# Binder edits against response regulator NasT

The target is the response regulator NasT from Jannaschia seohaensis.

Target sequence: MDDTDQFRGSGGGGRALRVLIVEDDALIAMDAELMLLDAGQHVVGIAAEEDEAVRMALIHRPDVILLDLRLAKGGCGRRVAERLAGEVDVSIIFASGNLTPVMRERLAALSPAGMLGKPYGPDQLIGAIHELA

Starting minibinder: PPDDEFTDAEADRYVDFFERRAGGRQSERDAEFIEAARRVREEAGRKSYRAIAAESGFSVAQVRRLLTIAERFAEREAEARR

Here is the predicted structure of the unmutated complex.
């Protein structure tokens, strides 16, 4: 079995990561998937609700969760991160349309791998992904 | 390089996303997405993907994905009527 050379020519300075998208707006989720696939990453699923996100993270064991703070049915991305702590070895990148200094301070307590202000573009998302490699 | 990577299986993730929510109330954003996908499918028989993109504000890649998703919705709706 060849080690790294067989996998593919490494698209962006590292191994492909398995990403779970947690976002309740399907167009935003589709855009994020486009950005990730263009950068050679893998999307293992999309979830819109808190319980669904936790279930999918446990089933798929992603490397990264791109995690919106506001979710369908009153769900909360902070709670998803708290519920997964100690359950899976995952890096969390939060996304928020209201990424104020106060919000950044609150999220920092969860030791996320990154935080993205919405709307974000490919450079911001893929930059955050690359810092994990 | 990535345009032909969006498969029926990947589109089905979006259909499954909405079906898991259909037993509850669909959000306004769900309805907007579904209508956008339907409009793209309707116009794809009359216009190029570039024309649809220019008129809708979507990229051509978004138009292709919306069309594939819309066709999977239509297939699921047809199956549900049986």
């Amino acid at each position: 079995m060849d080690d790294t050379d067989q996998f593919r020519g490494s698209g962006g300075g590292g191994r492909a990561l398995r990403v779970l998208i947690v976002e309740d707006d399907a167009l935003i989720a589709m855009d994020a998937e486009l950005m990730l696939l263009d950068a050679g990453q893998h999307v293992v699923g999309i979830a819109a609700e808190e319980d669904e996100a936790v279930r999918m993270a446990l089933i798929h064991r992603p490397d990264v969760i791109l995690l919106d703070l506001r979710l369908a049915k009153g769900g909360c991305g902070r709670r998803v991160a708290e519920r997964l702590a100690g359950e899976v070895d995952v890096s969390i990148i939060f996304a928020s349309g209201n990424l104020t200094p106060v919000m950044r301070e609150r999220l920092a307590a969860l030791s996320p791998a990154g935080m993205l202000g919405k709307p974000y573009g490919p450079d911001q998302l893929i930059g955050a992904i690359h810092e994990l490699a | 390089p990535p345009d032909d990577e969006f498969t029926d299986a990947e589109a089905d993730r979006y259909v499954d996303f909405f079906e898991r929510r259909a037993g509850g109330r669909q959000s306004e954003r769900d309805a907007e997405f579904i209508e956008a996908a339907r409009r793209v499918r309707e116009e794809a028989g009359r216009k190029s993907y570039r024309a649809i993109a220019a008129e809708s504000g979507f990229s051509v890649a978004q138009v292709r994905r919306l069309l594939t998703i819309a066709e999977r919705f239509a297939e699921r709706e047809a199956e549900a009527r049986r």

All structures and binding changes are a computational model's predictions, not measurements.

Trial 1. Q62Y replaces a glutamine in binder helix 4 that rests against target M30 and hydrogen-bonds to target D31. Set against the starting design, which serves as the first parent, the variant is a weaker predicted binder and is dropped. The model cannot place it reliably on the target. The larger, stiffer tyrosine may be unable to reproduce the bond to D31.

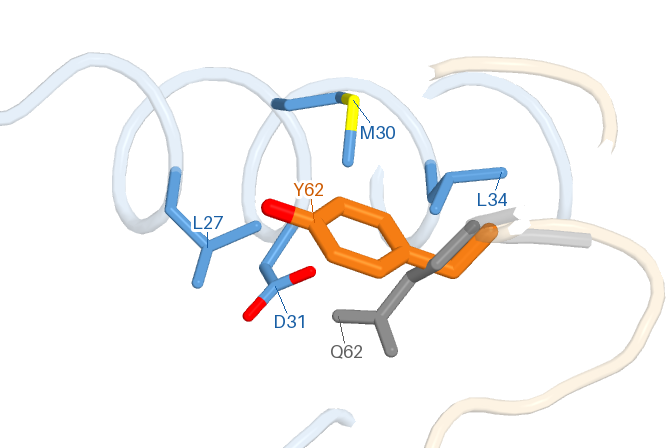
Q62Y overlaid on the parent's pose near target M30 and D31, with the old side chain gray, the new one orange and target residues blue. Dashes in these pictures mark polar contacts in a single prediction; only those that persist from model to model count as bonds in the text.

Trial 2. F18I+R65K alters binder F18, which contacts target A26, and binder R65, which lies against target M30 and L34 and forms a salt bridge with E33. Modeling suggests that the pair loosens binding, so the parent stands. No dependable binding geometry emerges. Both new side chains have less reach, but the loss cannot be assigned to either.

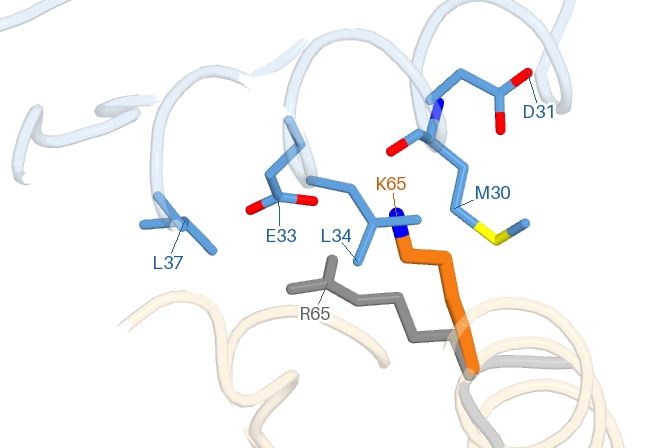
R65K overlaid on the parent's pose near target M30, E33 and L34.

Trial 3. R13Y+Y14F changes neighbors in binder helix 1. R13 forms a salt bridge with target E33, while Y14 contacts target M30, E33 and I46 and hydrogen-bonds to E33 and the M30 backbone. The variant is predicted to bind more weakly than the parent and is discarded. Its placement is uncertain. Removing both the charge and the hydroxyl that engage E33 is a plausible cause.

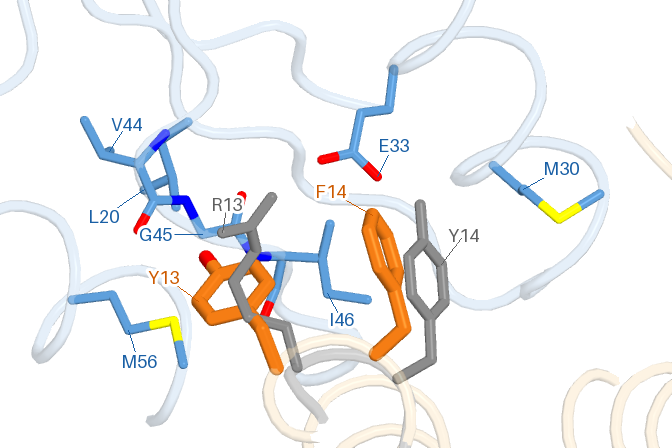
R13Y+Y14F overlaid on the parent's pose near target M30, E33 and I46.

Trial 4. R21Q removes the charge from a binder helix 1 residue that touches target A48. The variant is computed to be an equivalent binder, and the parent is retained. Glutamine keeps the A48 contact, which suggests that the positive charge adds little here.

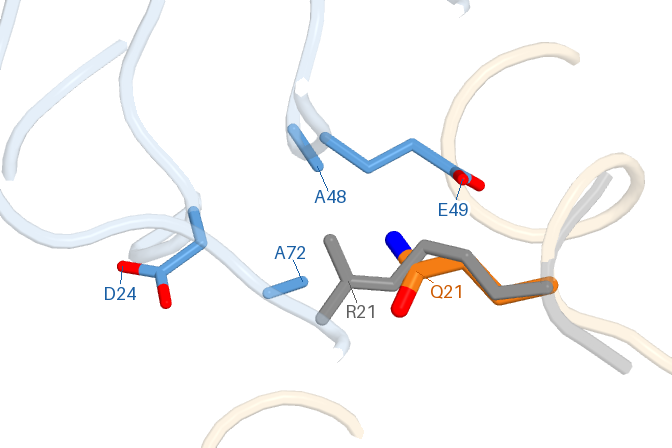
R21Q with target D24, A48 and E49.

Trial 5. R29K exchanges basic residues in binder helix 2, where arginine lies against target D25 and pairs with its charge. The modeled complex suggests that the edit tightens binding, and the variant becomes the parent. Lysine preserves both the contact and the salt bridge, so the contacts do not explain the gain.

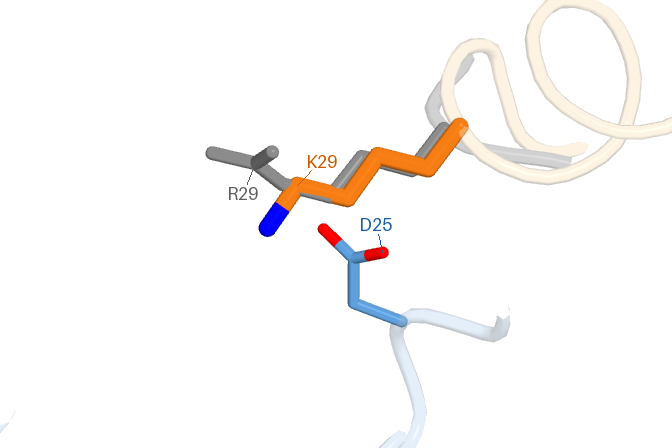
R29K beside target D25.

Trial 6. Q26L changes a binder loop residue that has no persistent contact with the target. Variant and parent are expected to bind about equally, and the edit is not kept. Leucine also fails to engage the target, so its added hydrophobic surface presumably goes unused.

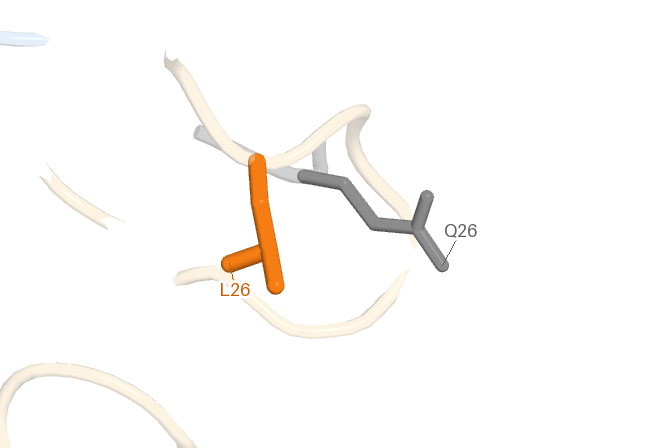
Q26L, with no target residue near enough to be drawn.

Trial 7. Q62P substitutes proline for the binder glutamine that touches target M30 and hydrogen-bonds to D31. Set against the parent, the variant is a far weaker predicted binder and is rejected. It has no well-defined position on the target. Proline cannot donate the hydrogen bond and may also distort helix 4, which would account for a heavier penalty than with tyrosine.

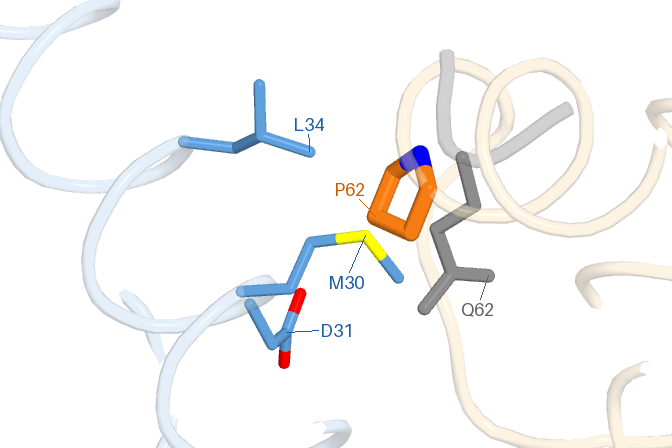
Q62P with target M30, D31 and L34.

Trial 8. R65F replaces the binder arginine that, in the current parent, contacts target M30 and L34 without its earlier salt bridge. The modeled complex indicates tighter binding, and the edit is carried forward. Phenylalanine meets the same residues, whose nonpolar side chains probably suit a ring better than a charge. Elsewhere, binder F6 gains contact with target L34 and L37, binder R13 gains a hydrogen bond to the target V43 backbone, and binder K29 loses its salt bridge to target D25.

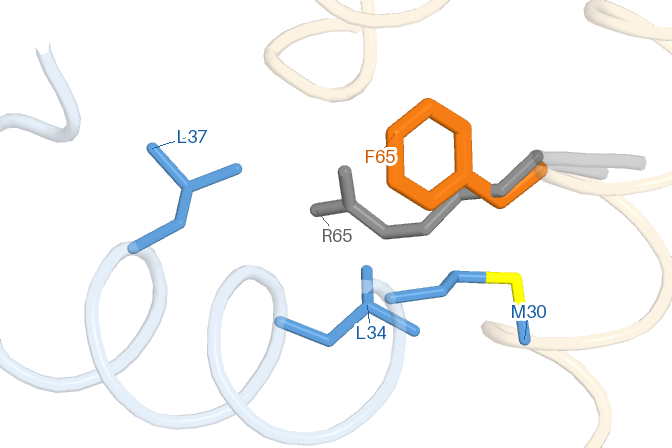
R65F with target M30, L34 and L37.

Trial 9. F65Q puts a polar amide in place of the binder ring lying on target M30 and L34. The variant is predicted to bind far more weakly than the parent, so F65 stays. The model finds no convincing arrangement for the complex. Glutamine probably offers this patch less nonpolar surface than either phenylalanine or the long stem of arginine.

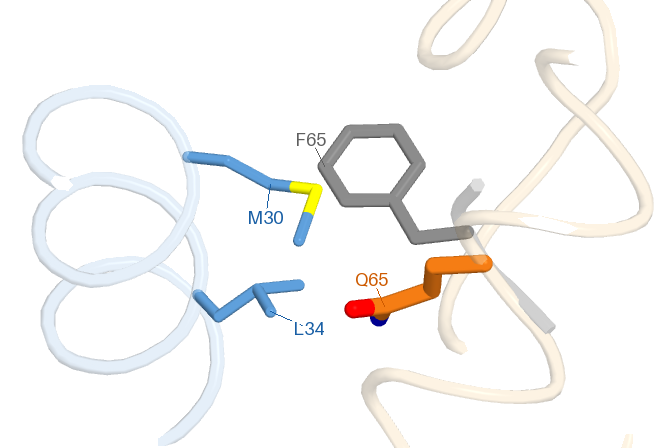
F65Q with target M30 and L34.

Trial 10. E10H replaces a glutamate in binder helix 1 that only grazes target E33 and L37. The variant is an equivalent binder by prediction, and the parent is unchanged. Histidine makes only marginal contact with E33, while binder R21 picks up contact with target A48. Removing a negative charge near E33 appears to achieve little in this parent.

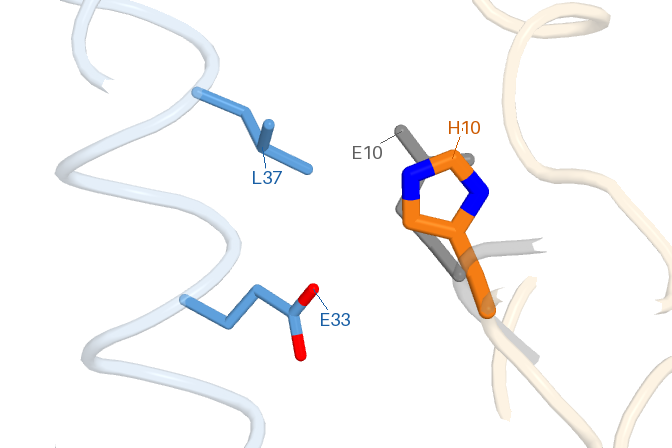
E10H with target E33 and L37.

Trial 11. F58W enlarges a binder loop residue that sits against target L27. The modeled complex suggests looser binding, and F58 is retained. Tryptophan holds no lasting contact with the target, possibly because its larger ring system does not fit where phenylalanine meets L27.

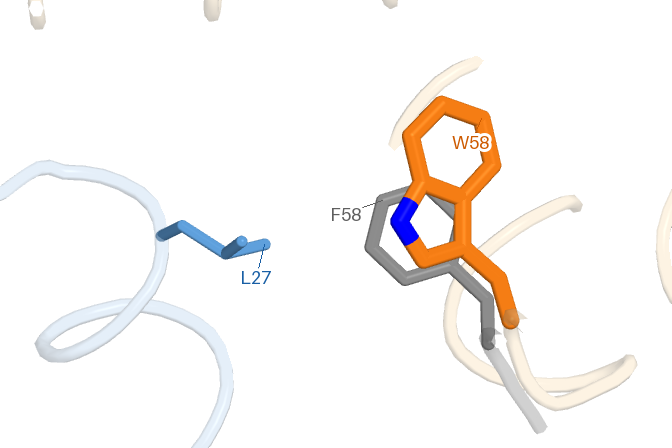
F58W beside target L27.

Trial 12. R13Y is now made alone. In the parent, binder R13 forms a salt bridge with target E33, hydrogen-bonds to the V43 backbone and lies along V43, G45 and I46. Predicted binding is far weaker than the parent's, and the edit is dropped. The variant cannot be positioned with confidence. A bulky, rigid phenol may be unable to fit against this target loop while also engaging E33.

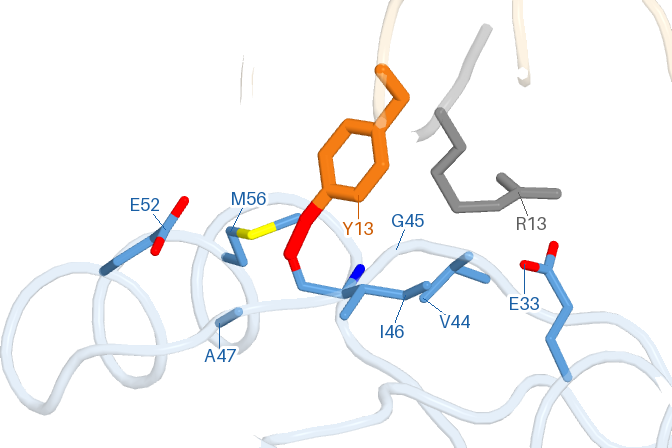
R13Y with target E33, V44, G45 and I46.

Trial 13. F17V shrinks a binder helix 1 residue that covers target I46 and A48. Set against the parent, the variant is computed to be a far weaker binder and is discarded. No reliable complex is obtained. Valine is probably too short to span this surface, and its branching near the backbone is less favorable in a helix.

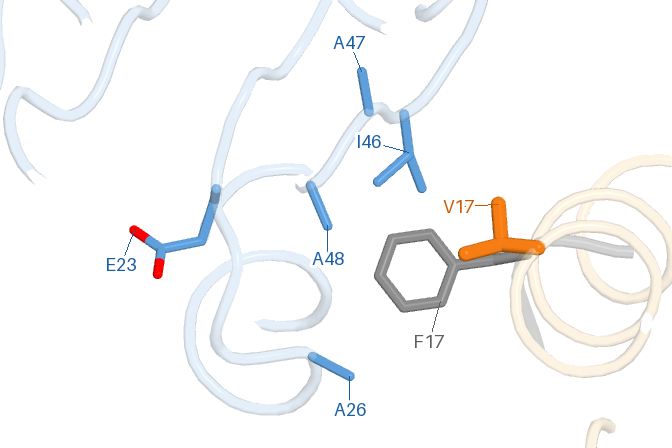
F17V with target A26, I46 and A48.

Trial 14. F6R+Y14K replaces two binder aromatics with basic residues. F6, in a loop, touches target L34 and L37. Y14 contacts target A29, M30, E33 and I46, with hydrogen bonds to E33 and the A29 and M30 backbones. The modeled complex points to much looser binding, so the parent stands. R6 makes no stable contact, and K14 keeps only I46. Binder R13 also loses its hold on target V43 and G45, although binder R21 gains a hydrogen bond to the target D24 backbone. The loss of either ring could be responsible.

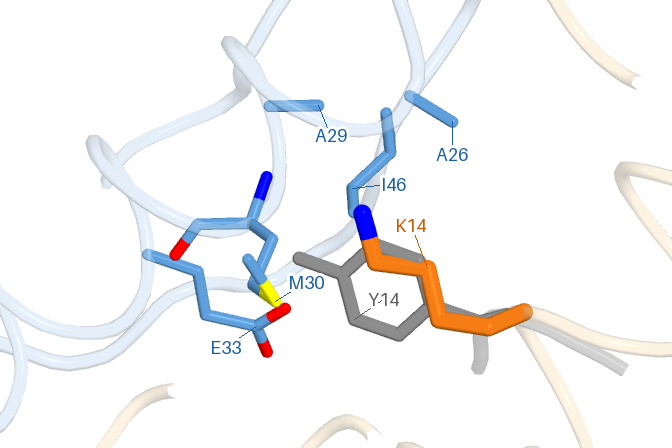
Y14K with target A29, M30, E33 and I46.

Trial 15. R13H shortens the binder residue that pairs with target E33, bonds to the V43 backbone and contacts V43, G45 and I46. The variant is predicted to bind far more tightly and becomes the parent. Histidine hydrogen-bonds to E33 and lies along target V43, V44, G45 and I46, without the backbone bond in this model. Its compact polar ring may fit the loop better than the larger arginine or tyrosine while still reaching E33.

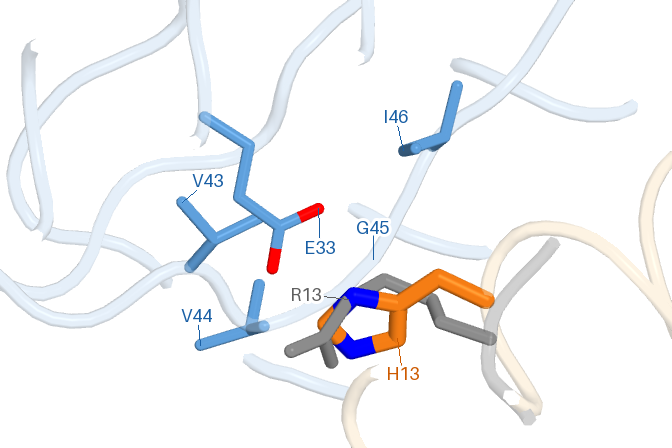
R13H with target E33 and V43 to I46.

Trial 16. E10H+A61K changes two marginal binder positions: E10 brushes target E33 and L37, and A61, in helix 4, just reaches target L34. Set against the parent, the variant is a stronger predicted binder, and both edits are carried forward. H10 now rests on L37, while K61 lies against L34 and forms a salt bridge with target D38. The neutral result of trial 10 points toward A61K as the cause, but the parent has since changed and both residues gain contacts, so the credit remains unresolved.

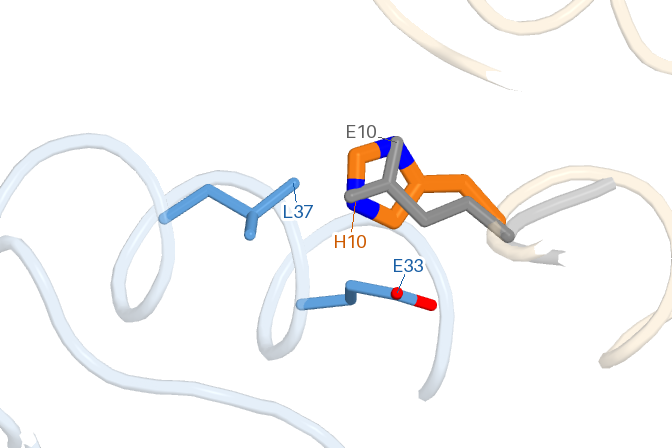
E10H shown beside target E33 and L37.

Trial 17. Y14I replaces the binder tyrosine that sits among target A29, M30, E33 and I46 and hydrogen-bonds to E33 and the A29 and M30 backbones. The modeled complex suggests that binding loosens greatly, and Y14 stays. Isoleucine still touches A29, M30 and I46 but makes none of those bonds. Binder K29 and F58 lose target D25 and L27, respectively, while binder H13 and I69 gain packing against target E33 and M30. Nonpolar contact alone seems a poor substitute for a ring bearing a hydroxyl.

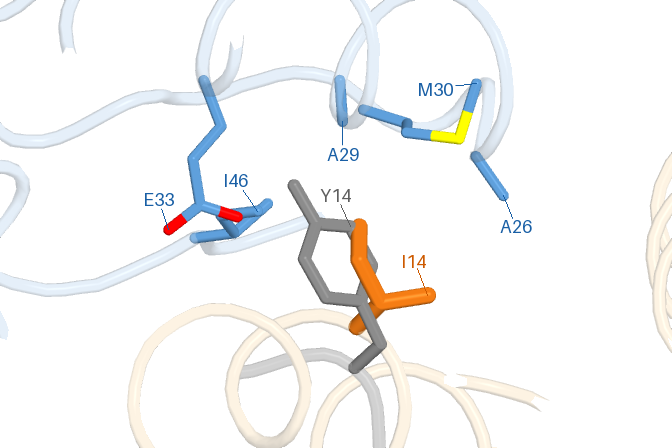
Y14I with target A29, M30, E33 and I46.

Trial 18. H13K replaces the binder histidine that, in this parent, hydrogen-bonds to target E33 and the V43 backbone and contacts V43, V44 and G45. Variant and parent are expected to bind about the same, so H13 is kept. Lysine forms a salt bridge with E33 and touches V43, G45 and I46, while binder Y14 loses its contact and backbone bond with target A29. Since lysine matches histidine and arginine does not, fit against the loop probably matters more than charge.

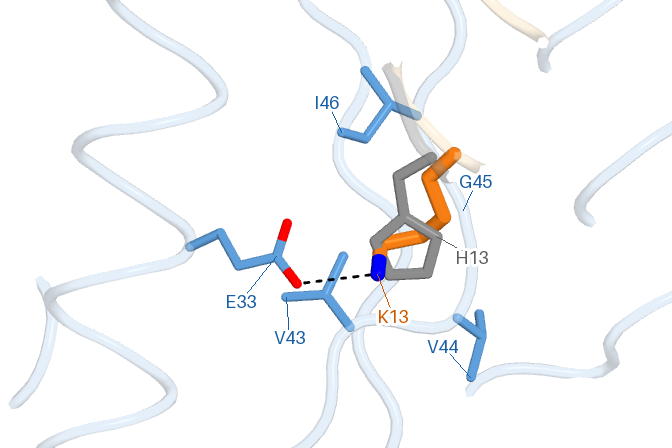
H13K with target E33 and V43 to I46.

The best design overall carries E10H+R13H+R29K+A61K+R65F. It is predicted to bind far more strongly than the starting design, and its interface is modeled with confidence.

Final sequence: PPDDEFTDAHADHYVDFFERRAGGRQSEKDAEFIEAARRVREEAGRKSYRAIAAESGFSVKQVRFLLTIAERFAEREAEARR

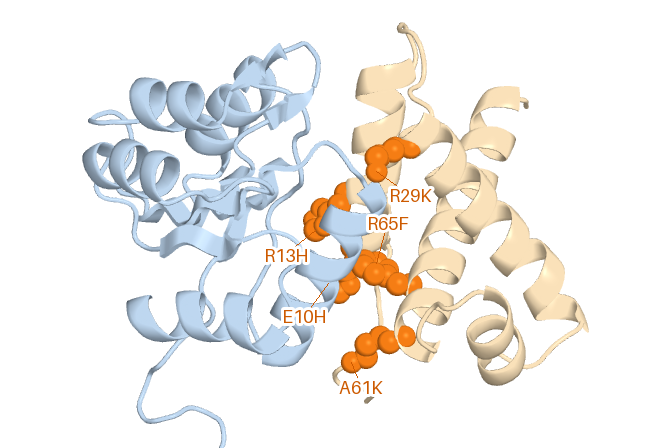
The final complex, with the target pale blue, the binder pale orange and side chains that differ from the start as orange spheres.

The predictions favor a binder that covers the nonpolar face of the target helix running through A26, L27, M30, L34 and L37, along with the loop from V43 to A48. Phenylalanine suits binder position 65 over target M30 and L34, position 17 over I46 and A48, and position 58 against L27. Binder position 14 favors tyrosine, which combines packing with hydrogen bonds, and position 13 favors histidine or lysine, each able to follow the loop and engage target E33. Binder F6, F18, F33 and L66 add nonpolar contacts, although none is tested alone.

Around this core, the predictions favor polar partners for the target's acidic residues: glutamine at binder position 62 for D31, lysine at 29 beside D25, and possibly lysine at 61 for D38, introduced together with histidine at 10. The unedited binder R20 pairs with target E52. The changes to avoid, on these predictions, are tyrosine at binder position 13, loss of the tyrosine at 14, valine at 17, tryptophan at 58, tyrosine or proline at 62, and glutamine at 65.